The target was an antibiotic biosynthesis monooxygenase from Hyphomicrobiales.

Target sequence: MDNDVTVTVSLTLKPDEADRFCEVMLPELQKQTRAFKGVKSARAVRHAEHPTRVLFIDVFDSKEDVGAYFDWRKSTGDLDLLATLLSEPPTIEVWPTMAGSPG

Starting nanobody, numbered sequentially along the chain: QVQLVESGGGSVQAGGSLRLSCVASGDISSLRRYGWFRQAPGKEREGVAALNTILGTTYYADSVKGRFTVSLDNAKNTVYLQMNSLKPEDTALYYCAADDGFGARNFLRGSPDYWGQGTQVTVSA

Co-folded model of the target and the binder:
Amino acid sequence: MDNDVTVTVSLTLKPDEADRFCEVMLPELQKQTRAFKGVKSARAVRHAEHPTRVLFIDVFDSKEDVGAYFDWRKSTGDLDLLATLLSEPPTIEVWPTMAGSPG
Amino acid sequence: QVQLVESGGGSVQAGGSLRLSCVASGDISSLRRYGWFRQAPGKEREGVAALNTILGTTYYADSVKGRFTVSLDNAKNTVYLQMNSLKPEDTALYYCAADDGFGARNFLRGSPDYWGQGTQVTVSA
């Protein structure tokens, strides 16, 4: 059985989009992510000093679930929509849980 | 336009090794998944191995797991398939494929957008 996998998605939102994204889009996105098969947890945080910066911290059962999740999110059009709200491309990083450190 | 060109096919005896190459060129900045499919005479095309360049994940068909390794050289835009411990049942036309999805397992189960012309691998007993 593989260890779970943490994924971080770092966003830099356009200044005029940041508040609406966090207030309107983000709650529904988080609800959908938590409901997706293989997601153990989903969390979004906003940078303490830079309100345009948001970090998603999502934990998945497996790397295959990560791939399935992003394929699904792409199919809904949400990734394309999100791209119009960003001032630069997002940074996605994948962090498999180390042995002896279960989440 | 995206162009994928395979090379490295050939004939080898069972137990041998081959390395296939696939050079990607053109409008490839959106491509995130690369992989290999194969088709033996009289059989349906099947997924062999795939990788995702953003997530850094790989996936292999059960029949090749442990024997084949897929990799990418970003500097050369070249995807490789290292095939070790080859068996006669690995004989097939091998295709490179790519698209802009994420899941490596889903890639091998789906129909990628871009395909190469194929390179023949023949493994003799």
């Amino acid at each position: 059985m593989d260890n779970d996998v943490t994924v971080t998605v770092s966003l830099t939102l356009k200044p005029d989009e940041a508040d609406r994204f966090c207030e309107v889009m983000l709650p529904e996105l988080q609800k959908q992510t938590r409901a997706f098969k293989g997601v153990k947890s989903a969390r979004a945080v906003r940078h303490a000093e830079h309100p345009t910066r948001v970090l998603f911290i999502d934990v998945f059962d497996s790397k295959e679930d990560v791939g399935a999740y992003f394929d699904w999110r792409k199919s809904t059009g949400d990734l394309d929509l999100l791209a119009t709200l960003l001032s630069e491309p997002p940074t996605i990083e994948v962090w498999p849980t180390m042995a002896g450190s279960p989440g | 336009q995206v162009q994928l060109v395979e090379s490295g096919g050939g004939s080898v005896q069972a137990g041998g090794s081959l390395r296939l190459s696939c050079v990607a060129s053109g409008d490839i900045s959106s491509l995130r998944r690369y992989g290999w499919f194969r088709q033996a005479p009289g059989k349906e095309r099947e997924g062999v191995a795939a990788l995702n360049t953003i997530l850094g994940t790989t996936y292999y068909a059960d029949s090749v797991k442990g024997r084949f390794t897929v990799s990418l050289d970003n500097a050369k835009n070249t995807v490789y398939l290292q095939m070790n411990s080859l068996k006669p049942e690995d004989t097939a036309l091998y295709y490179c494929a790519a698209d802009d999805g994420f899941g490596a397992r889903n890639f091998l189960r789906g129909s990628p957008d871009y395909w190469g012309q194929g390179t023949q691998v023949t493994v003799s007993a």

All structures and binding outcomes here were computed, and none was measured in an experiment.

The first mutant had tyrosine in place of both Gly103 and Arg105 in CDR3. The glycine's backbone had hydrogen-bonded to target Asp71, and the arginine had rested against target Glu64. Predicted affinity was far lower than for the starting design, which remained the template. No reliable binding pose emerged, perhaps because the loop could not fit the added rings against the target helix.

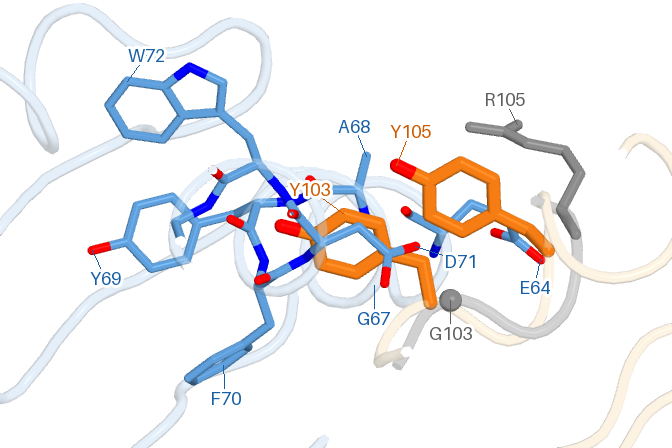
Tyrosine in place of Gly103 and Arg105, overlaid on the template's pose near target Glu64 and Asp71, with old side chains gray, new ones orange and target residues blue. Dashes in these pictures mark polar contacts in a single prediction; the description keeps to bonds found in a majority of the models.

Tryptophan in place of Leu55 in CDR2 was paired with leucine in place of Arg105. Leu55 had nestled against target Val66, Phe70 and Val94, and Arg105 against Glu64. The pair was predicted to diminish binding sharply, and the model could not place the nanobody with confidence. Tryptophan may have been too bulky for that hydrophobic patch, though the other replacement also removed a positive charge beside an acid.

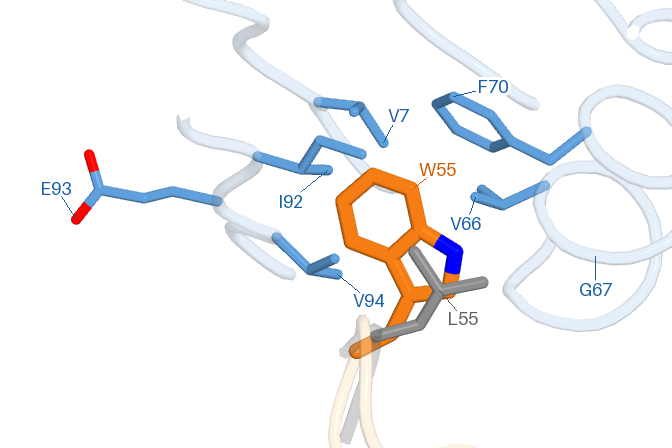
Tryptophan in place of Leu55, overlaid on the template's pose near target Val66, Phe70 and Val94.

Next came aspartate in place of Tyr59, a CDR2 residue lying against target Glu64, and proline in place of Gly103, the backbone partner of target Asp71. Predicted affinity was much lower, with no dependable pose. Aspartate could have repelled the glutamate, and proline has no backbone NH to donate to a hydrogen bond.

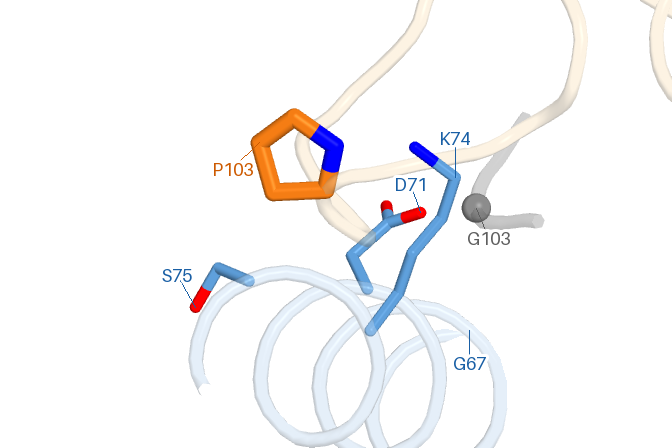
Proline in place of Gly103, overlaid on the template's pose near target Gly67 and Asp71.

Another mutant had leucine in place of Ile54 and serine in place of Gly103. Ile54 in CDR2 had only grazed target Ile92, while Gly103 had bonded to Asp71. Predicted affinity was higher, and this became the template. Leu54 packed against Ile92 and Val94 on the target's strand, and Ser103 kept the backbone bond while settling onto helical Gly67. The binder's Phe102 also reached Gly67. A backbone bond to target Lys63 passed from Thr58 to Leu55, while Leu55 left target Phe70 and Tyr59 left Glu64. Closer packing on strand and helix plausibly outweighed these losses.

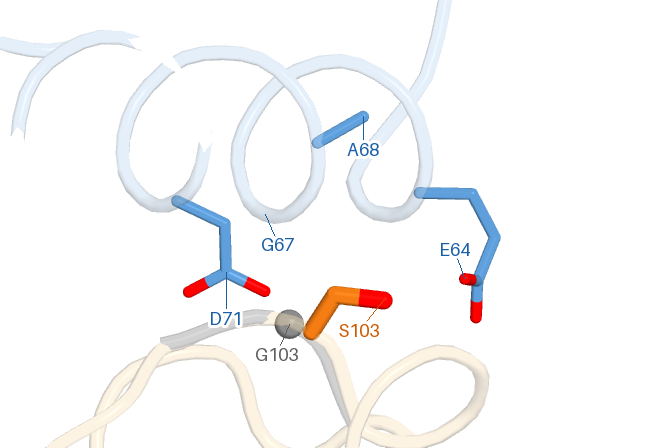
Serine in place of Gly103, near target Gly67 and Asp71.

Glutamine in place of Gly56 in CDR2 and proline in place of Ala104 in CDR3 altered residues with no stable hold on the target. Together they were predicted to diminish binding greatly, leaving the pose uncertain. Direct contacts did not explain this, although proline may have distorted the loop beside Ser103.

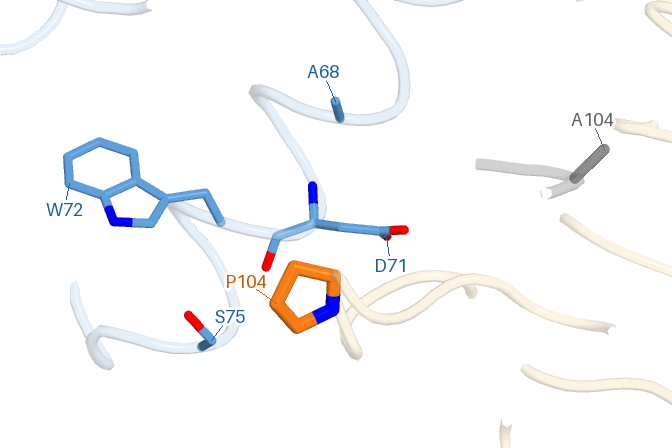
Proline in place of Ala104, overlaid on the template's pose near target Ala68, Asp71 and Trp72.

In CDR3, glycine in place of Asp100 was combined with lysine in place of Arg105. Asp100 had formed a salt bridge with target Lys74, whereas Arg105 by now only brushed Glu64. This mutant's predicted affinity was lower. Gly100 hardly reached Lys74 and Lys105 had no consistent partner, making the missing salt bridge the likelier cause.

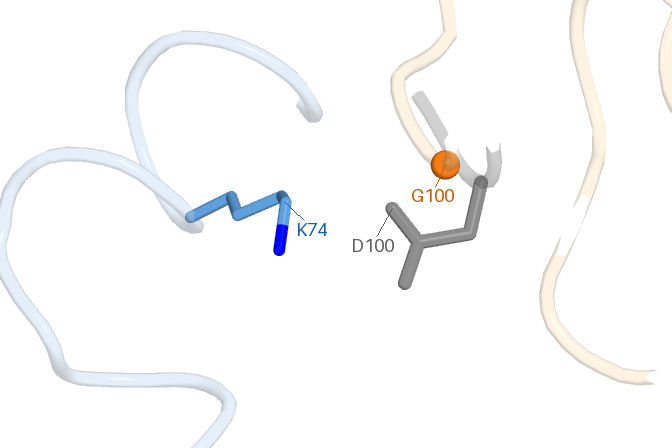
Glycine in place of Asp100, near target Lys74.

The next mutant carried lysine in place of Gly101 and glutamate in place of Phe102, both in CDR3. Gly101 had skimmed target Asp71. Phe102 had lain against target Gly67, Phe70, Asp71 and Leu79, with a backbone bond to Asp71. Predicted affinity fell far below the template's, and no trustworthy pose was found. A carboxylate was probably a poor substitute for a ring on a largely nonpolar surface beside an acid.

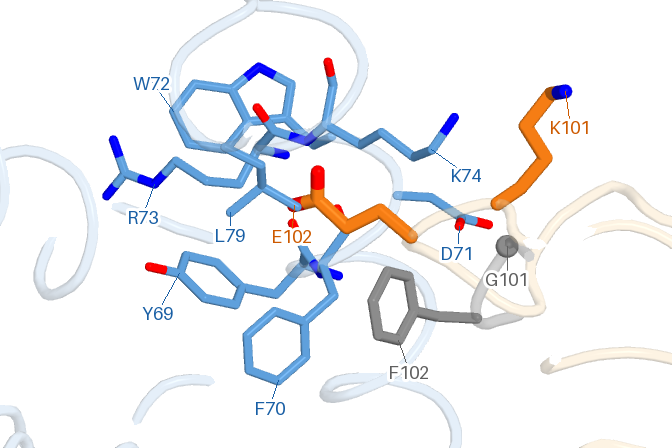
Glutamate in place of Phe102 and lysine in place of Gly101, overlaid on the template's pose near target Phe70, Asp71 and Leu79.

Leucine in place of Phe102 came with arginine in place of Ser103, changing neighbours that both touched target Gly67 and bonded to Asp71. These replacements were predicted to diminish binding severely, again without a credible pose. Leucine may have covered too little of the ring's site, or arginine may have been too large to sit against the helix.

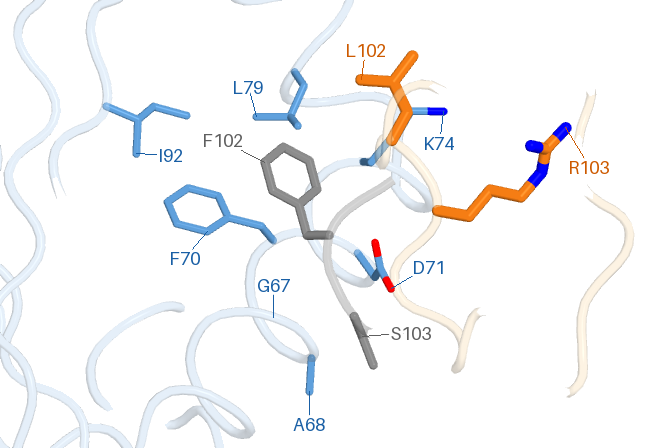
Leucine in place of Phe102 and arginine in place of Ser103, overlaid on the template's pose near target Gly67, Phe70 and Asp71.

Glutamine in place of Gly56 was then tried with lysine in place of Arg105. The glycine had lacked a regular partner, and the arginine had just reached target Glu64. The combination was predicted to boost binding and became the template. Gln56 lightly touched target Lys63 and Lys105 stayed marginally in contact with Glu64, while the binder's Ser103 gained a hydrogen bond to Glu64 that may have helped. Both replacements had appeared in mutants with lower predicted affinity, which cast suspicion on their earlier partners, Pro104 and Gly100.

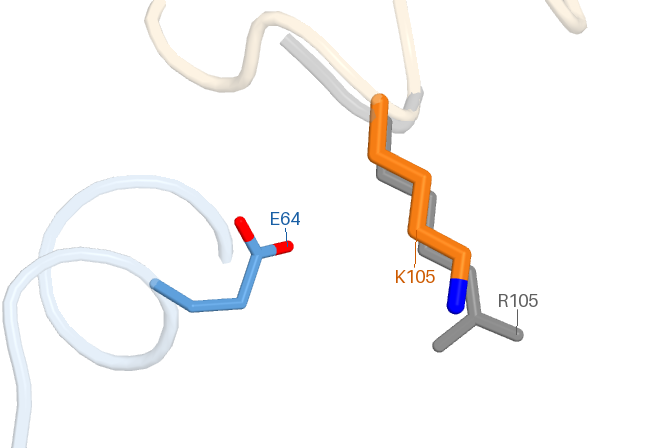
Lysine in place of Arg105, near target Glu64.

Asparagine in place of Gly101 and tyrosine in place of Lys105 changed residues that had only glancing contact with target Asp71 and Glu64, respectively. Predicted affinity was far lower, and the model settled on no clear pose. Such faint contacts explained little, but the loop may have needed glycine's flexibility at 101 or a positive charge at 105.

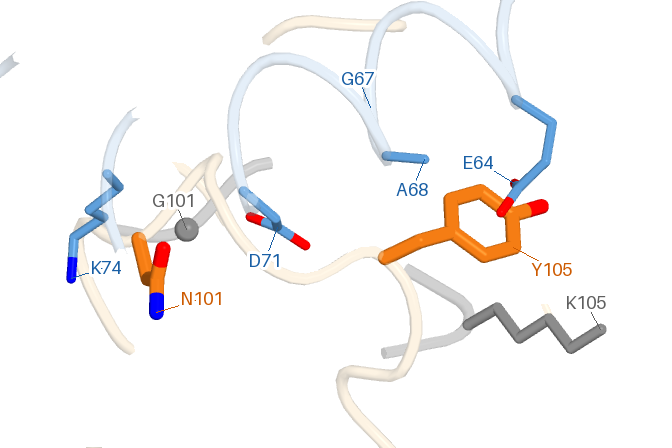
Tyrosine in place of Lys105 and asparagine in place of Gly101, overlaid on the template's pose near target Glu64 and Asp71.

One mutant combined isoleucine in place of Leu31, a CDR1 residue with no lasting target contact, and glycine in place of Asp100, the partner of target Lys74. It was predicted to diminish binding. Neither new residue engaged the target, and both the salt bridge and Ser103's bond to target Glu64 disappeared, which could account for the decline.

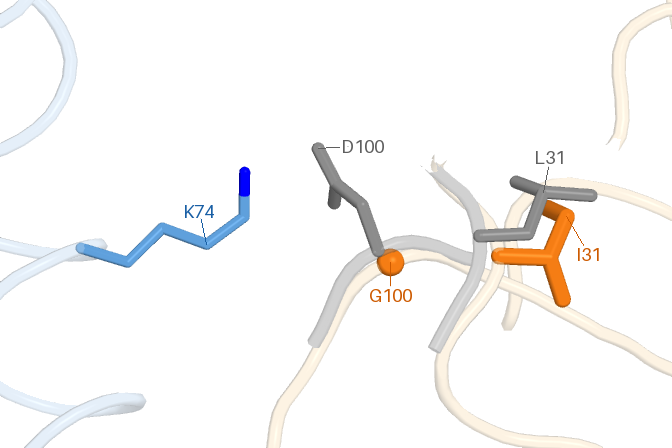
Glycine in place of Asp100 and isoleucine in place of Leu31, with target Lys74.

Glycine in place of Asp100 was also paired with proline in place of Thr53 in CDR2. The aspartate had bridged to target Lys74, and the threonine had made no persistent contact. Predicted affinity was lower, with neither replacement holding the target. Glycine at 100 had now accompanied a decline with three different partners, pointing to the salt bridge.

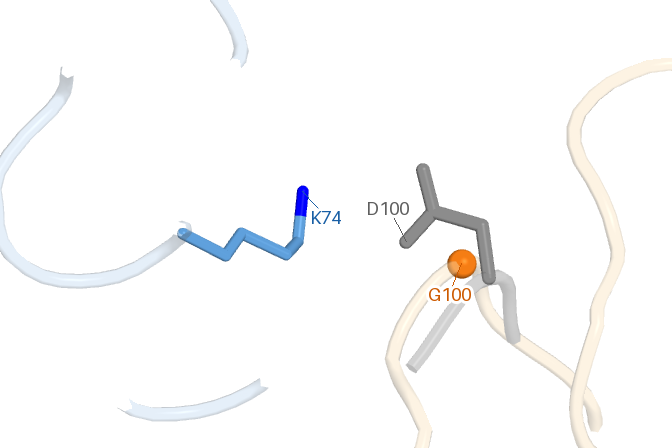
Glycine in place of Asp100, near target Lys74.

In CDR2, phenylalanine in place of Leu54 accompanied methionine in place of Leu55. Leu54 had covered target Ile92 and Val94, while Leu55 had packed on Val66 and Val94 and bonded through its backbone to Lys63. Predicted affinity came out lower. All these contacts survived, and Met55 even added target Gly67, so the contacts offered no explanation. Leucine's shape may simply have fitted better.

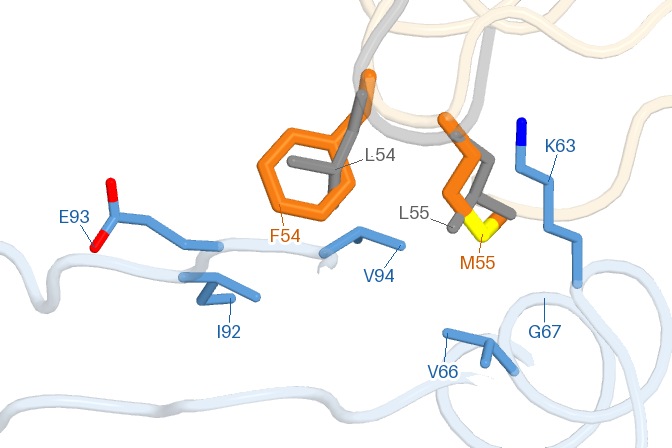
Phenylalanine in place of Leu54 and methionine in place of Leu55, near target Val66, Ile92 and Val94.

Lysine in place of Arg33 in CDR1 and glutamate in place of Asp100 altered the binder's salt-bridge partners for target Asp71 and Lys74. The mutant was predicted to diminish binding drastically and had no reliable pose. Because both charges were preserved, side-chain length and geometry probably mattered at one or both positions.

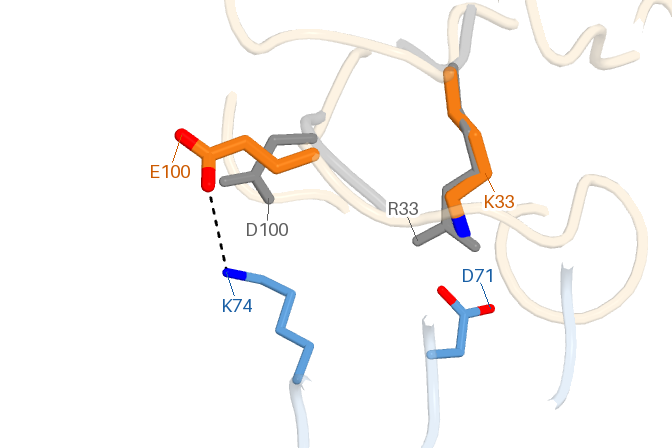
Lysine in place of Arg33 and glutamate in place of Asp100, near target Asp71 and Lys74.

Tryptophan in place of Gln56 was joined by alanine in place of Ser103. Gln56 had grazed target Lys63, and Ser103 had bonded to Glu64 and Asp71 while resting on Gly67. Predicted affinity was much lower. Trp56 found no steady partner, and Ala103 retained the Gly67 contact and backbone bond to Asp71 but lost the Glu64 bond. The missing hydroxyl, the bulky indole or both could have been responsible.

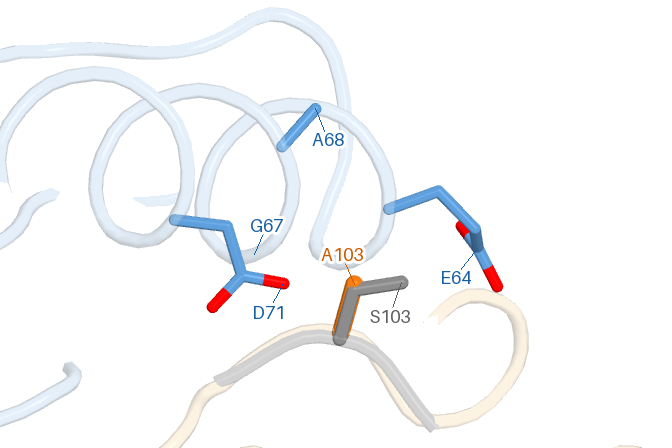
Alanine in place of Ser103, near target Glu64, Gly67 and Asp71.

Glycine in place of Ser30 in CDR1 and serine in place of Asn52 in CDR2 changed residues that had no sustained contact with the target. The pair was predicted to boost binding, and this mutant became the template. Neither new residue engaged the target, but the binder's Phe102 now reached target Ile92. The smaller side chains may have let the loops settle differently.

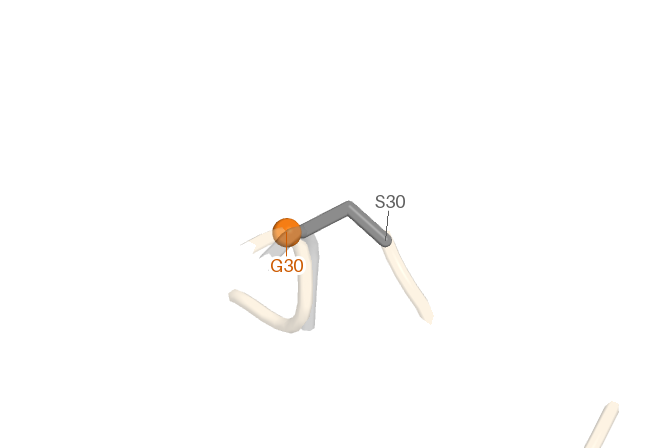
Glycine in place of Ser30, with no target residue close enough to be drawn.

Glutamine in place of Leu55 and valine in place of Phe102 came next. Leu55 had packed against target Val66 and Val94, and Phe102 had stretched from the helix to Leu79 and Ile92. Predicted affinity dropped steeply, and the pose became uncertain. A polar amide and a short branched side chain probably left the nonpolar surface poorly covered.

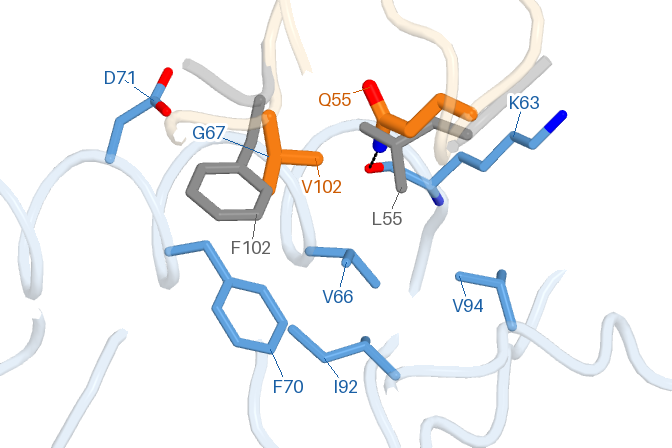
Glutamine in place of Leu55 and valine in place of Phe102, near target Val66, Phe70, Ile92 and Val94.

Asparagine in place of Leu54 was combined with methionine in place of Gly101. The leucine had sat on target Ile92 and Val94, and the glycine had skimmed Asp71. These replacements were predicted to diminish binding greatly. Asn54 scarcely touched the strand, and although Met101 packed against target Asp71 and Lys74, Phe102 lost its packing on Asp71. Weaker hydrophobic contact and crowding in CDR3 were both plausible causes.

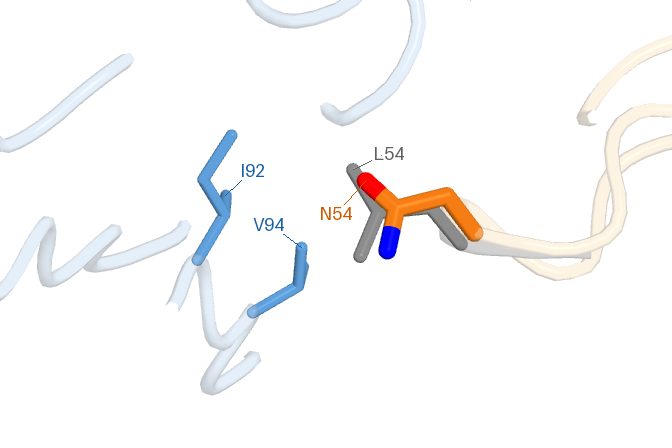
Asparagine in place of Leu54, near target Ile92 and Val94.

A further CDR2 mutant had phenylalanine in place of Leu54 and proline in place of Thr57, which had rested against target Lys63. Leu54 had been packed on Ile92 and Val94. Predicted affinity was far lower, with no convincing pose. An earlier mutant with Phe54 had still docked, so proline's constraint on the loop may have added to the loss.

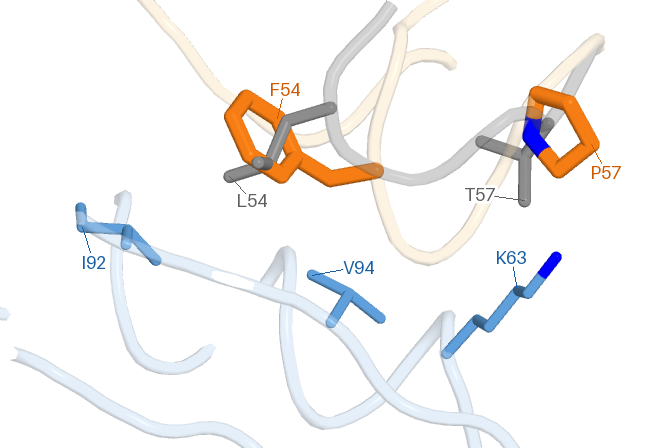
Phenylalanine in place of Leu54 and proline in place of Thr57, overlaid on the template's pose near target Lys63, Ile92 and Val94.

The best design overall was the last template, carrying Gly30, Ser52, Leu54, Gln56, Ser103 and Lys105. Its predicted affinity was far higher than the starting nanobody's, and its interface was modelled with confidence.

Final sequence: QVQLVESGGGSVQAGGSLRLSCVASGDISGLRRYGWFRQAPGKEREGVAALSTLLQTTYYADSVKGRFTVSLDNAKNTVYLQMNSLKPEDTALYYCAADDGFSAKNFLRGSPDYWGQGTQVTVSA

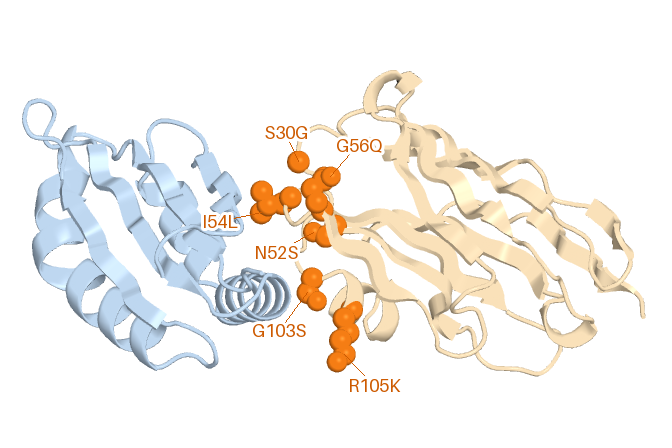
The final complex, with the target pale blue, the binder pale orange and side chains that differ from the start as orange spheres.

The predictions favored a binder that covered the nonpolar surface between the target's helix and strand. Leucine suited both position 54, against target Ile92 and Val94, and position 55, against Val66 and Val94. Phenylalanine suited 102, spanning target Gly67, Phe70, Asp71, Leu79 and Ile92. Around this core, target Asp71 was held by the binder's Arg33, Asn106 and the backbones of Phe102 and Ser103, while Asp100 paired with target Lys74. Thr57 and the Leu55 backbone met target Lys63.

The predictions also favored glycine at binder position 101, a small serine at 103 and a positive residue at 105, although Ser103's bond to target Glu64 was not a steady feature of the final model. They disfavored polar or differently sized side chains at 54, 55 and 102, altered salt-bridge partners at 33 and 100, and prolines in CDR2 or CDR3. Since every mutant carried two replacements, each preference for a single position remained an inference.